A binding site built largely from loops poses a mixed chemical problem: nonpolar side chains, charged groups and exposed backbone lie close together, and a partner must accommodate them all. The target here is a bacterial NAD(P)H-binding protein, and its partner is a 66-residue minibinder. Every structure and outcome below is computed, not measured.

Target sequence: MKKVGIIGSGNVGQALAEGFVKNGYQTTIASRSEEKRKELEQAFEGKIKTDTLENTARNNDIIVFAVKGGKAKEALAVLKVDNLKGKTVIDATNPIEDAAPVKGVLVYSTSINKSLMEELQEMAAEAKFVKAFNSVGAGHMVDPLFESKPTMFICGNDTEAKKEVSEILDKFGWETADMGFAEAARAIEPLAMLWCIPGFSNNSWNHAFKLLKK

Starting binder: SEEERIEAAQKREALRFALENKDLPFEEFNDKAAELKKTFRSEKAKAFLNLLIYIKAFGGDFEKFA

Structure prediction before any mutation:
């Protein structure tokens, strides 16, 4: 079983770590703070490791990017992009601005013709980014409980990396829809905006997407 | 103006709420946030609370707004 390193110790990082641990992956959560690392190890009852960003990126086979989107580029600098060479990197980030939503619609930092994923892929050219998990809140990322298996839309430039992520998604209870190359993140990242609208408008957060095919 | 004073007060109330409840499960956090939102008169303060709800839902940190 490959080792998983999670960059980001917030609710998304912890939710994904629970999924990896449940499915038998040796899992490390990165944090810059030794105090936070001790808290995480206690909260997970010793079922995870913790380390710095750089060591987590260096010492694991699959990397998960679960930081806030505005922190993603800084996180790459701290972990050293060479440590991602040849590795699958799951990009769970969204390019949200620290600005209030406009009538229930999140404000994004990116333009429609350049996604955050494309920017990260350019910065770490030898990493194999795959967009995934960005389109639902943390509480639905692992074993989503709906009447039918929901769809996770993914994209990326490396076929074997996308296959690896699809296998993880299957274990986590998702149907995978592969939308092609990294440019598809331009469409996938806004799904988080769409997902939040019913929540902001109607306090409705218990939904996910389904791609219906004939 | 009075409108700006209400907005600022309600934004501070929203942030205090988020910090005090940051460790709740999302469903419980969100239910309480929805009740708080009903007491707000400022649309900009409601929008700020929505940002905090997003941060809770997608994994973020409230302290940077303090």
């Amino acid at each position: 079983m490959k080792k998983v390193g999670i960059i980001g110790s917030g609710n998304v990082g912890q939710a994904l770590a629970e999924g990896f641990v449940k499915n038998g992956y040796q899992t490390t959560i990165a944090s810059r703070s030794e105090e936070k690392r001790k808290e995480l190890e206690q909260a997970f009852e010793g079922k995870i490791k913790t380390d710095t960003l750089e060591n987590t990126a260096r010492n694991n086979d699959i990397i998960v990017f679960a930081v806030k989107g505005g922190k993603a580029k800084e996180a790459l600098a701290v972990l050293k992009v060479d440590n991602l060479k040849g590795k699958t990197v799951i990009d769970a980030t969204n390019p949200i601005e620290d600005a209030a939503p406009v009538k229930g619609v999140l404000v994004y930092s990116t333009s429609i013709n350049k996604s955050l994923m494309e920017e990260l892929q350019e910065m770490a050219a030898e990493a194999k980014f795959v967009k995934a998990f960005n389109s639902v809140g943390a509480g639905h990322m692992v074993d989503p409980l709906f009447e039918s298996k929901p769809t996770m839309f993914i994209c990326g430039n490396d076929t074997e990396a996308k296959k690896e992520v699809s296998e993880i998604l299957d274990k986590f209870g998702w149907e995978t829809a592969d939308m092609g190359f990294a440019e598809a993140a331009r469409a996938i990242e806004p799904l988080a905006m769409l997902w939040c609208i019913p929540g902001f408008s109607n306090n409705s957060w218990n939904h996910a997407f389904k791609l219906l095919k004939k | 103006s009075e409108e700006e004073r209400i907005e600022a007060a309600q934004k501070r109330e929203a942030l205090r709420f988020a910090l005090e409840n940051k460790d709740l499960p999302f469903e419980e956090f969100n239910d309480k946030a929805a009740e708080l939102k009903k007491t707000f008169r400022s649309e900009k303060a409601k929008a700020f609370l929505n940002l905090l709800i997003y941060i809770k839902a997608f994994g973020g940190d409230f302290e940077k707004f303090a």

The binder's third helix supplies most of the initial interface, laying Ile53, Tyr54 and Phe58 against a surface that includes the target's Ile96, Leu106, Val136, Trp195, Phe200 and Trp205. The second helix meets target Asn203 and Trp205, and the loop after the third helix passes target Lys68 and Asp98. Each step edits the parent sequence, meaning the best design so far, and is judged against it.

The first step is G59D, and predicted binding improves relative to the parent sequence. The binder's Gly59, in the loop after the third helix, only grazes target Asn11 and Val12. Aspartate forms a salt bridge with target Lys68 and a hydrogen bond between its backbone and that of Asn11, while the neighboring binder residue Phe58 gains a backbone hydrogen bond to Val12. Pairing the charge and securing the backbone plausibly outweigh the packing lost at target Ala99 and Cys196. G59D is carried forward.

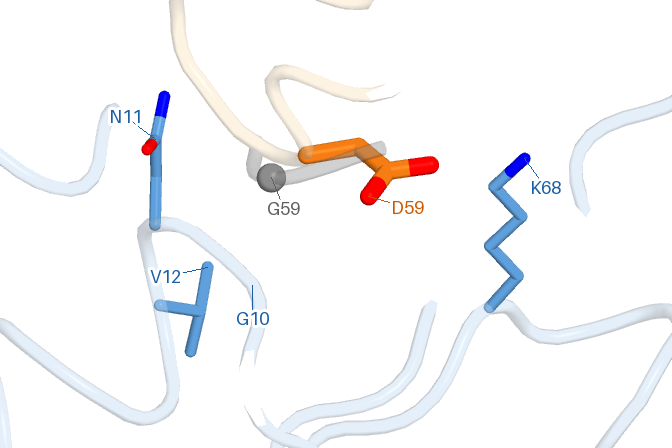
G59D beside target Asn11, Val12 and Lys68, with the old side chain in gray, the new one in orange and target residues in blue. The close-ups each come from a single predicted structure, whose polar contacts are dashed; the discussion ignores those that don't recur across predictions.

In the next step, D59K + G60I is predicted to weaken binding greatly. The pair replaces the binder's salt-bridging aspartate with a positive residue and puts a branched side chain on a loop glycine that skims target Asn11. No reliable bound structure emerges. Repulsion from target Lys68 and a stiffer loop are both reasonable explanations, but their effects cannot be separated. Neither edit is kept.

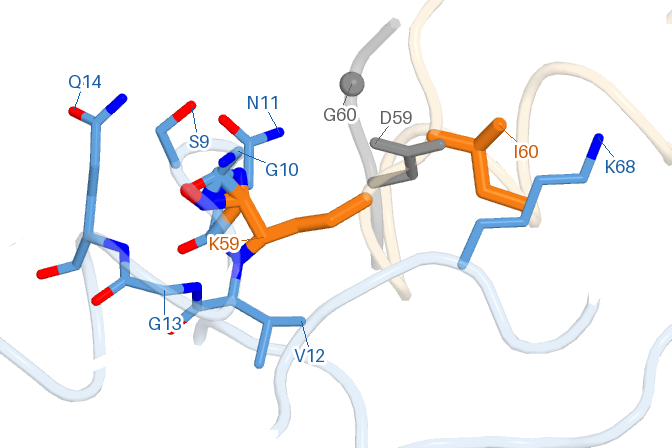
D59K + G60I near the target's Ser9 to Gln14 segment and Lys68.

As for R41K + D59G, the binder is expected to end up binding worse. Its loop residue Arg41 has no lasting contact with the target, whereas Asp59 holds the bridge to target Lys68. The variant cannot be placed with certainty, but the first step already favored aspartate over glycine, so the reversal is the likelier cause. The parent sequence stands.

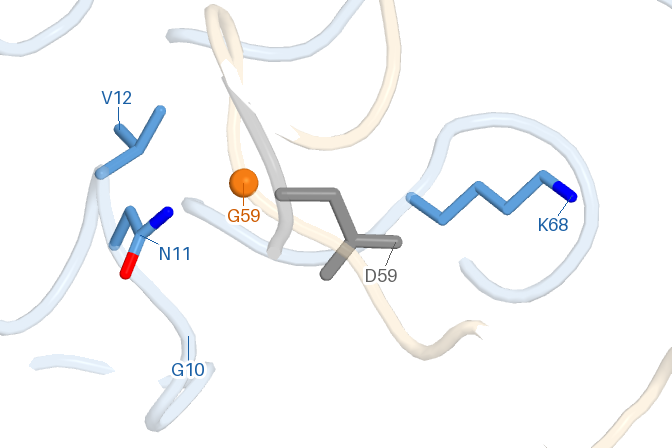
D59G with target Gly10, Asn11, Val12 and Lys68.

In the modelled complex, F26K is a roughly affinity-neutral change. Phe26, on the binder's second helix, rests against target Trp205, while lysine merely brushes target Gly139. The binder shifts: its Asn30 loses hydrogen bonds to target Asn203 and Trp205, but its Asp31 and Ala34 engage Asn203, and its Lys37 bonds to the backbone of target Phe200. These exchanges may roughly cancel. The edit is not adopted.

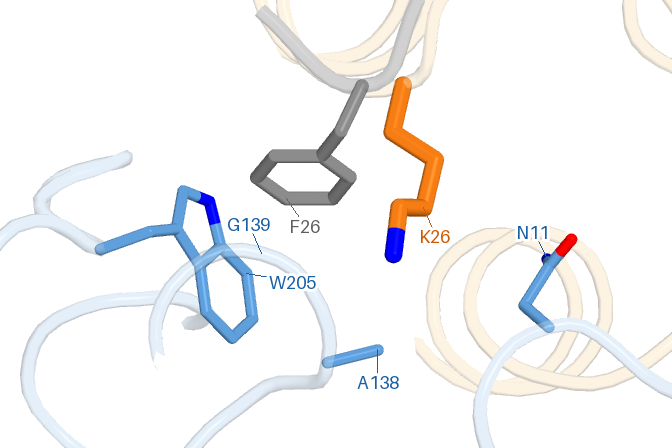
F26K among target Asn11, Ala138, Gly139 and Trp205.

If I53W is applied, binding is predicted to fall sharply. The binder's Ile53 projects from the third helix onto target Trp205, and the tryptophan variant has no well-defined bound position. Both side chains are hydrophobic, so size and shape are the probable difficulty: a broad, rigid indole may not fit where isoleucine does. Ile53 stays.

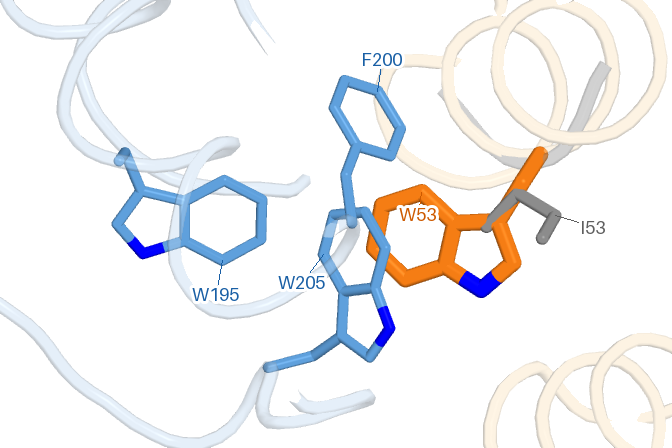
I53W laid onto the earlier design's pose, with target Trp195, Phe200 and Trp205.

With A47Y, computed binding is far weaker than that of the parent sequence. Ala47, on the binder's third helix, makes only glancing contact with target Ala100 and Pro101. Light contact need not mean spare room, and a tyrosine ring may crowd this target loop, although there is no dependable structure of the variant to confirm it. The edit is discarded.

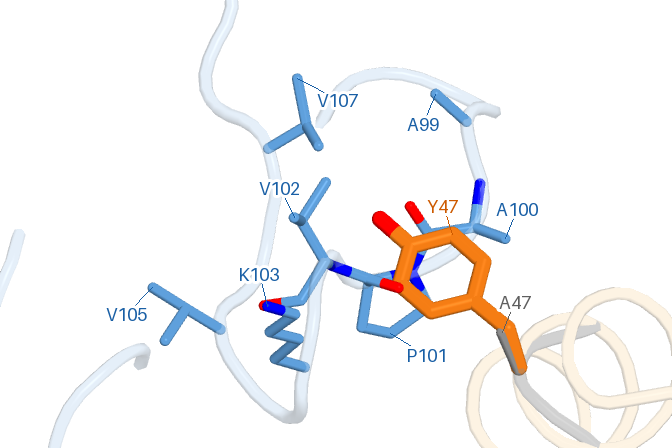
A47Y superimposed on the earlier design's pose, near target Ala100, Pro101, Val102 and Lys103.

The edit N50D is predicted to strengthen binding. At this position on the binder's third helix, asparagine and aspartate both lie against target Pro101 and Phe200. Exchanging an amide for a carboxylate preserves the shape and adds a negative charge, but no new hydrogen bond or salt bridge appears, so the contacts do not explain the gain. N50D joins G59D in the parent sequence.

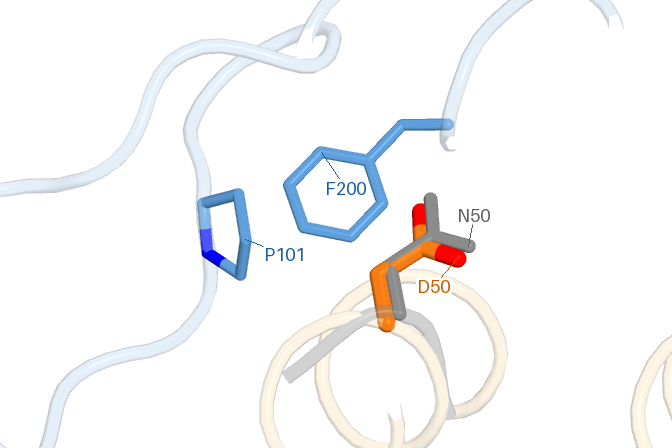
N50D beside target Pro101 and Phe200.

As for K64G, the binder is expected to bind about as well as before. Its loop residue Lys64 touches target Asp98 and forms a salt bridge with it, yet also sits near the like charge of target Lys68. Glycine keeps no persistent contact. Removing an attraction and a repulsion together may leave little net effect, which is why a salt bridge must be judged with its surroundings. Lys64 is retained.

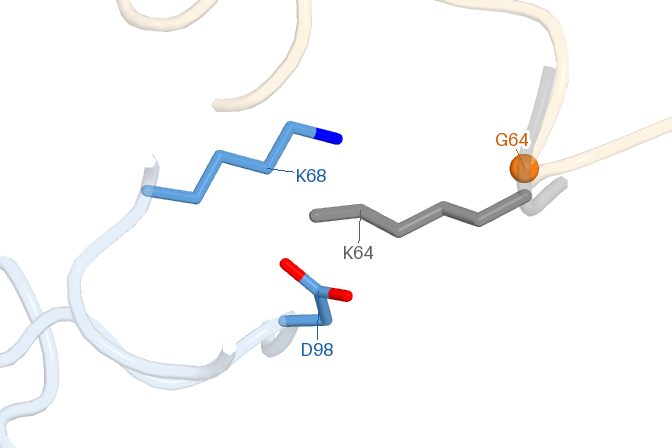
K64G with target Lys68 and Asp98.

For the modelled complex, Y54R is a strongly affinity-reducing change. Tyr54, on the binder's third helix, lies against target Ile96, Leu106 and Cys196, and the arginine variant yields no trustworthy arrangement. One inference is that this nonpolar patch accommodates a long side chain ending in a positive guanidinium group poorly. The parent sequence keeps its tyrosine.

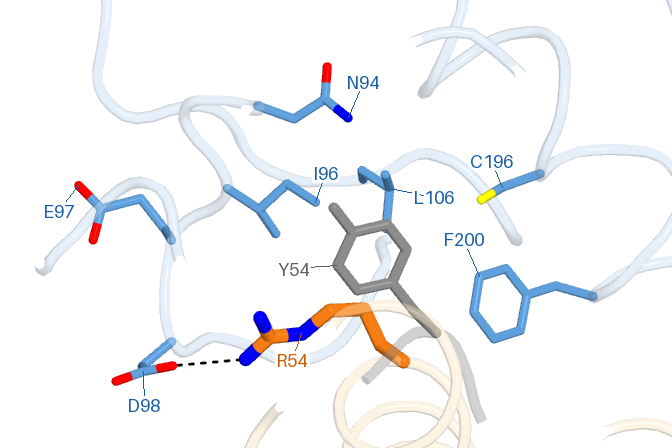
Y54R among target Ile96, Asp98, Leu106, Cys196 and Phe200.

If A47Y is applied again, now to the parent sequence containing Asp50, predicted binding drops steeply. This time the binder's tyrosine can be placed: it meets target Lys103, whereas alanine lightly touched Ala100 and Pro101. The new contact evidently does not compensate for the ring's cost. A large loss in both backgrounds suggests that this position suits a small residue, and Ala47 remains.

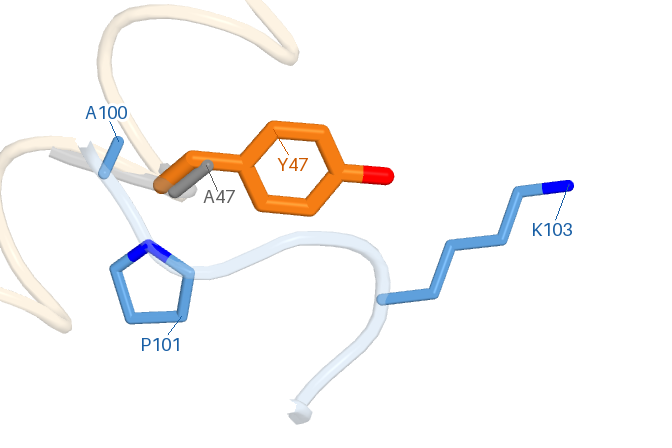
A47Y with target Ala100, Pro101 and Lys103.

With A34K + L51F, computed binding weakens relative to the parent sequence. On the binder's second helix, Lys34 makes fuller contact with target Asn203 than alanine did. On the third, Phe51 keeps leucine's contacts with target Asp98 and Ala99 and extends to Ala100 and Pro101. However, binder Asn30 no longer rests against target Trp205. The added bulk may disturb the seating of the helices, though neither edit can be blamed alone. Both are dropped.

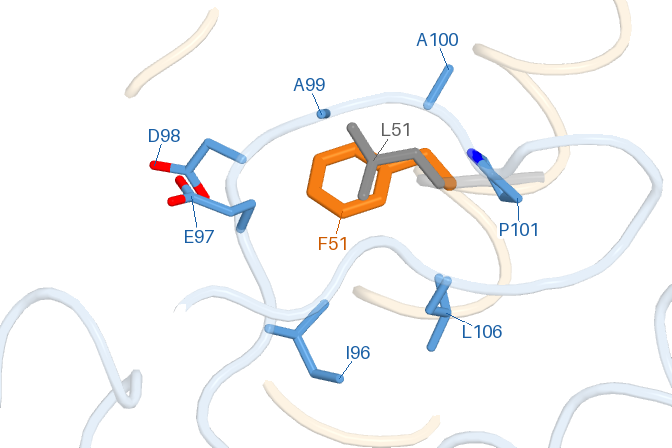
L51F beside the target's Ile96 to Pro101 loop and Leu106.

The edit F58S is predicted to weaken binding. Phe58, at the end of the binder's third helix, covers target Val136, Gly137 and Trp195 and shares a backbone hydrogen bond with Val12. Serine gives these up and touches target Lys68 instead. The binder also shifts, trading the hydrogen bonds of its Asn30 for others from Asp31 and Lys37. A small hydroxyl side chain probably cannot replace the ring on this nonpolar surface, and Phe58 is kept.

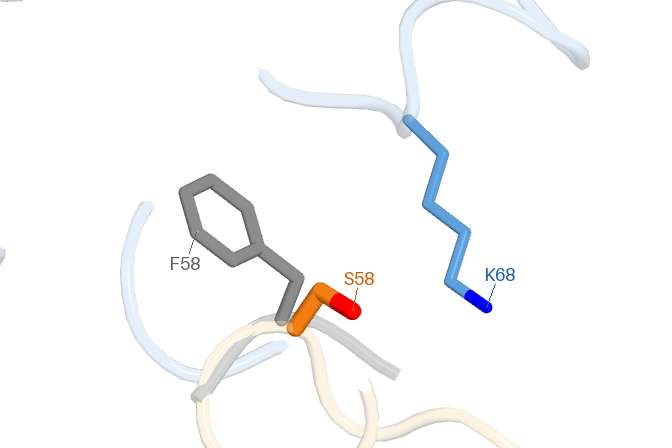
F58S near target Lys68, with the old binder laid onto the new pose.

As for Y54E, the binder ends up with about the same predicted affinity. Glutamate preserves the contacts with target Ile96 and Leu106 and meets Phe200 in place of Cys196, while binder Asp31 takes over from Asn30 in bonding to target Asn203. Glutamate's methylene groups may supply enough packing. Position 54 thus appears neither to require a ring nor to exclude all charge, and arginine's difficulty may lie in its length or the sign of its charge. With no gain, Tyr54 stays.

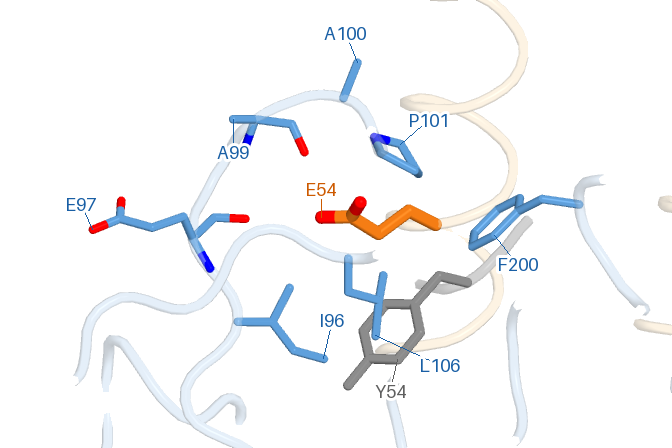
Y54E among target Ile96, Pro101, Leu106 and Phe200.

In the modelled complex, D61T is an affinity-reducing change. The binder's loop residue Asp61 is at the very edge of contact with target Lys68, and threonine has no regular partner. Binder Lys37 gains a hydrogen bond to the backbone of target Phe200, which does not offset the loss. Because charges attract at a distance, Asp61 may help without a direct salt bridge. It is retained.

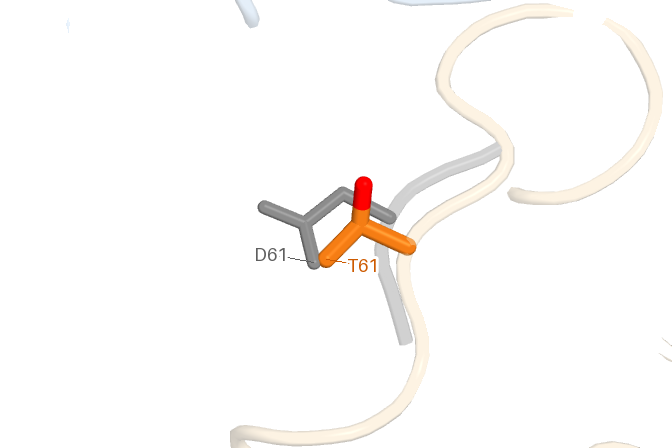
D61T, with no target residue close enough to be drawn.

If N30L + A57L is applied, binding is predicted to rise greatly. On the binder's second helix, Leu30 gives up asparagine's hydrogen bonds to target Asn203 and Trp205 but still lies against the Trp205 ring. On the third, Leu57 keeps the backbone hydrogen bond to target Ala138 and adds packing against Trp195 and Trp205. Binder Phe26 moves from Trp205 to target Asn11, Ala138 and Gly139. Better hydrophobic burial of the tryptophans is a plausible cause, but the credit belongs to the pair, since neither edit is tested alone. Both enter the parent sequence.

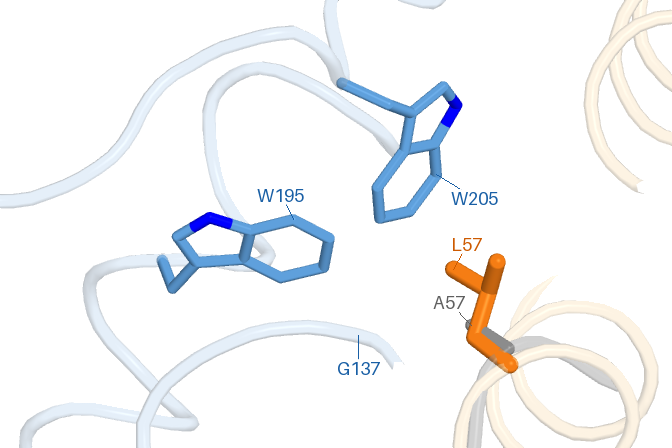
A57L with target Gly137, Trp195 and Trp205.

With I53Y + F58Q, computed binding is much weaker than that of the parent sequence. Before the edits, binder Ile53 contacts target Phe200 and Trp205, and binder Phe58 covers Val136, Gly137 and Trp195. Afterward, the binding geometry is uncertain. The pair echoes earlier losses from an aromatic ring at 53 and a polar residue at 58, so either or both may be responsible. Neither is carried forward.

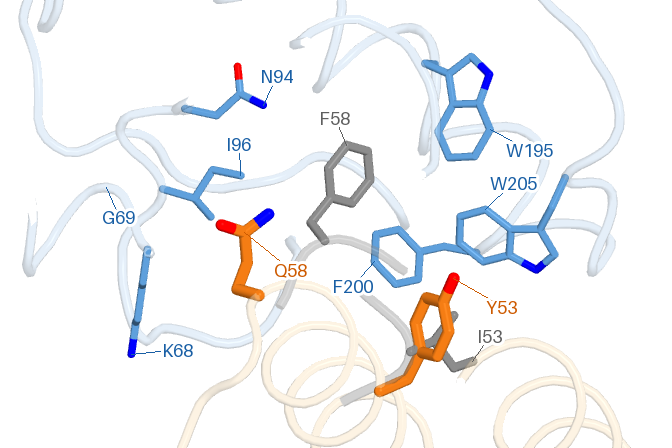
I53Y + F58Q among target Lys68, Ile96, Trp195, Phe200 and Trp205.

The best design overall carries N30L + N50D + A57L + G59D. It is predicted to bind far better than the starting binder, and its interface is modelled with confidence.

Final binder: SEEERIEAAQKREALRFALENKDLPFEEFLDKAAELKKTFRSEKAKAFLDLLIYIKLFDGDFEKFA

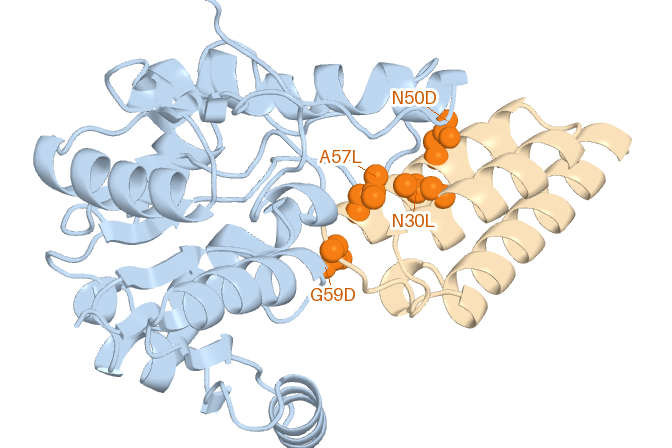
The whole final complex, with the target pale blue, the binder pale orange and side chains that differ from the start as orange spheres.

For this target, the predictions favor a hydrophobic center of carefully sized side chains. Binder Leu30 and Leu57, taken together, join Ile53 around target Trp205, while Leu57 and Phe58 cover Trp195. Binder position 54 should reach target Ile96 and Leu106, as either tyrosine or glutamate does. At the edge, the predictions favor aspartate at binder positions 59 and 61 near target Lys68, along with backbone hydrogen bonds to target Asn11 and Ala138. Aspartate is also preferred at binder position 50, for reasons the contacts leave open, whereas positions 26 and 64 tolerate the replacements tried.

The binder changes to avoid, on the same predicted evidence, are large aromatic rings at 47 or 53, arginine at 54, a polar residue at 58, the combination A34K + L51F, and removal of the acidic loop residues that face the target's Lys68.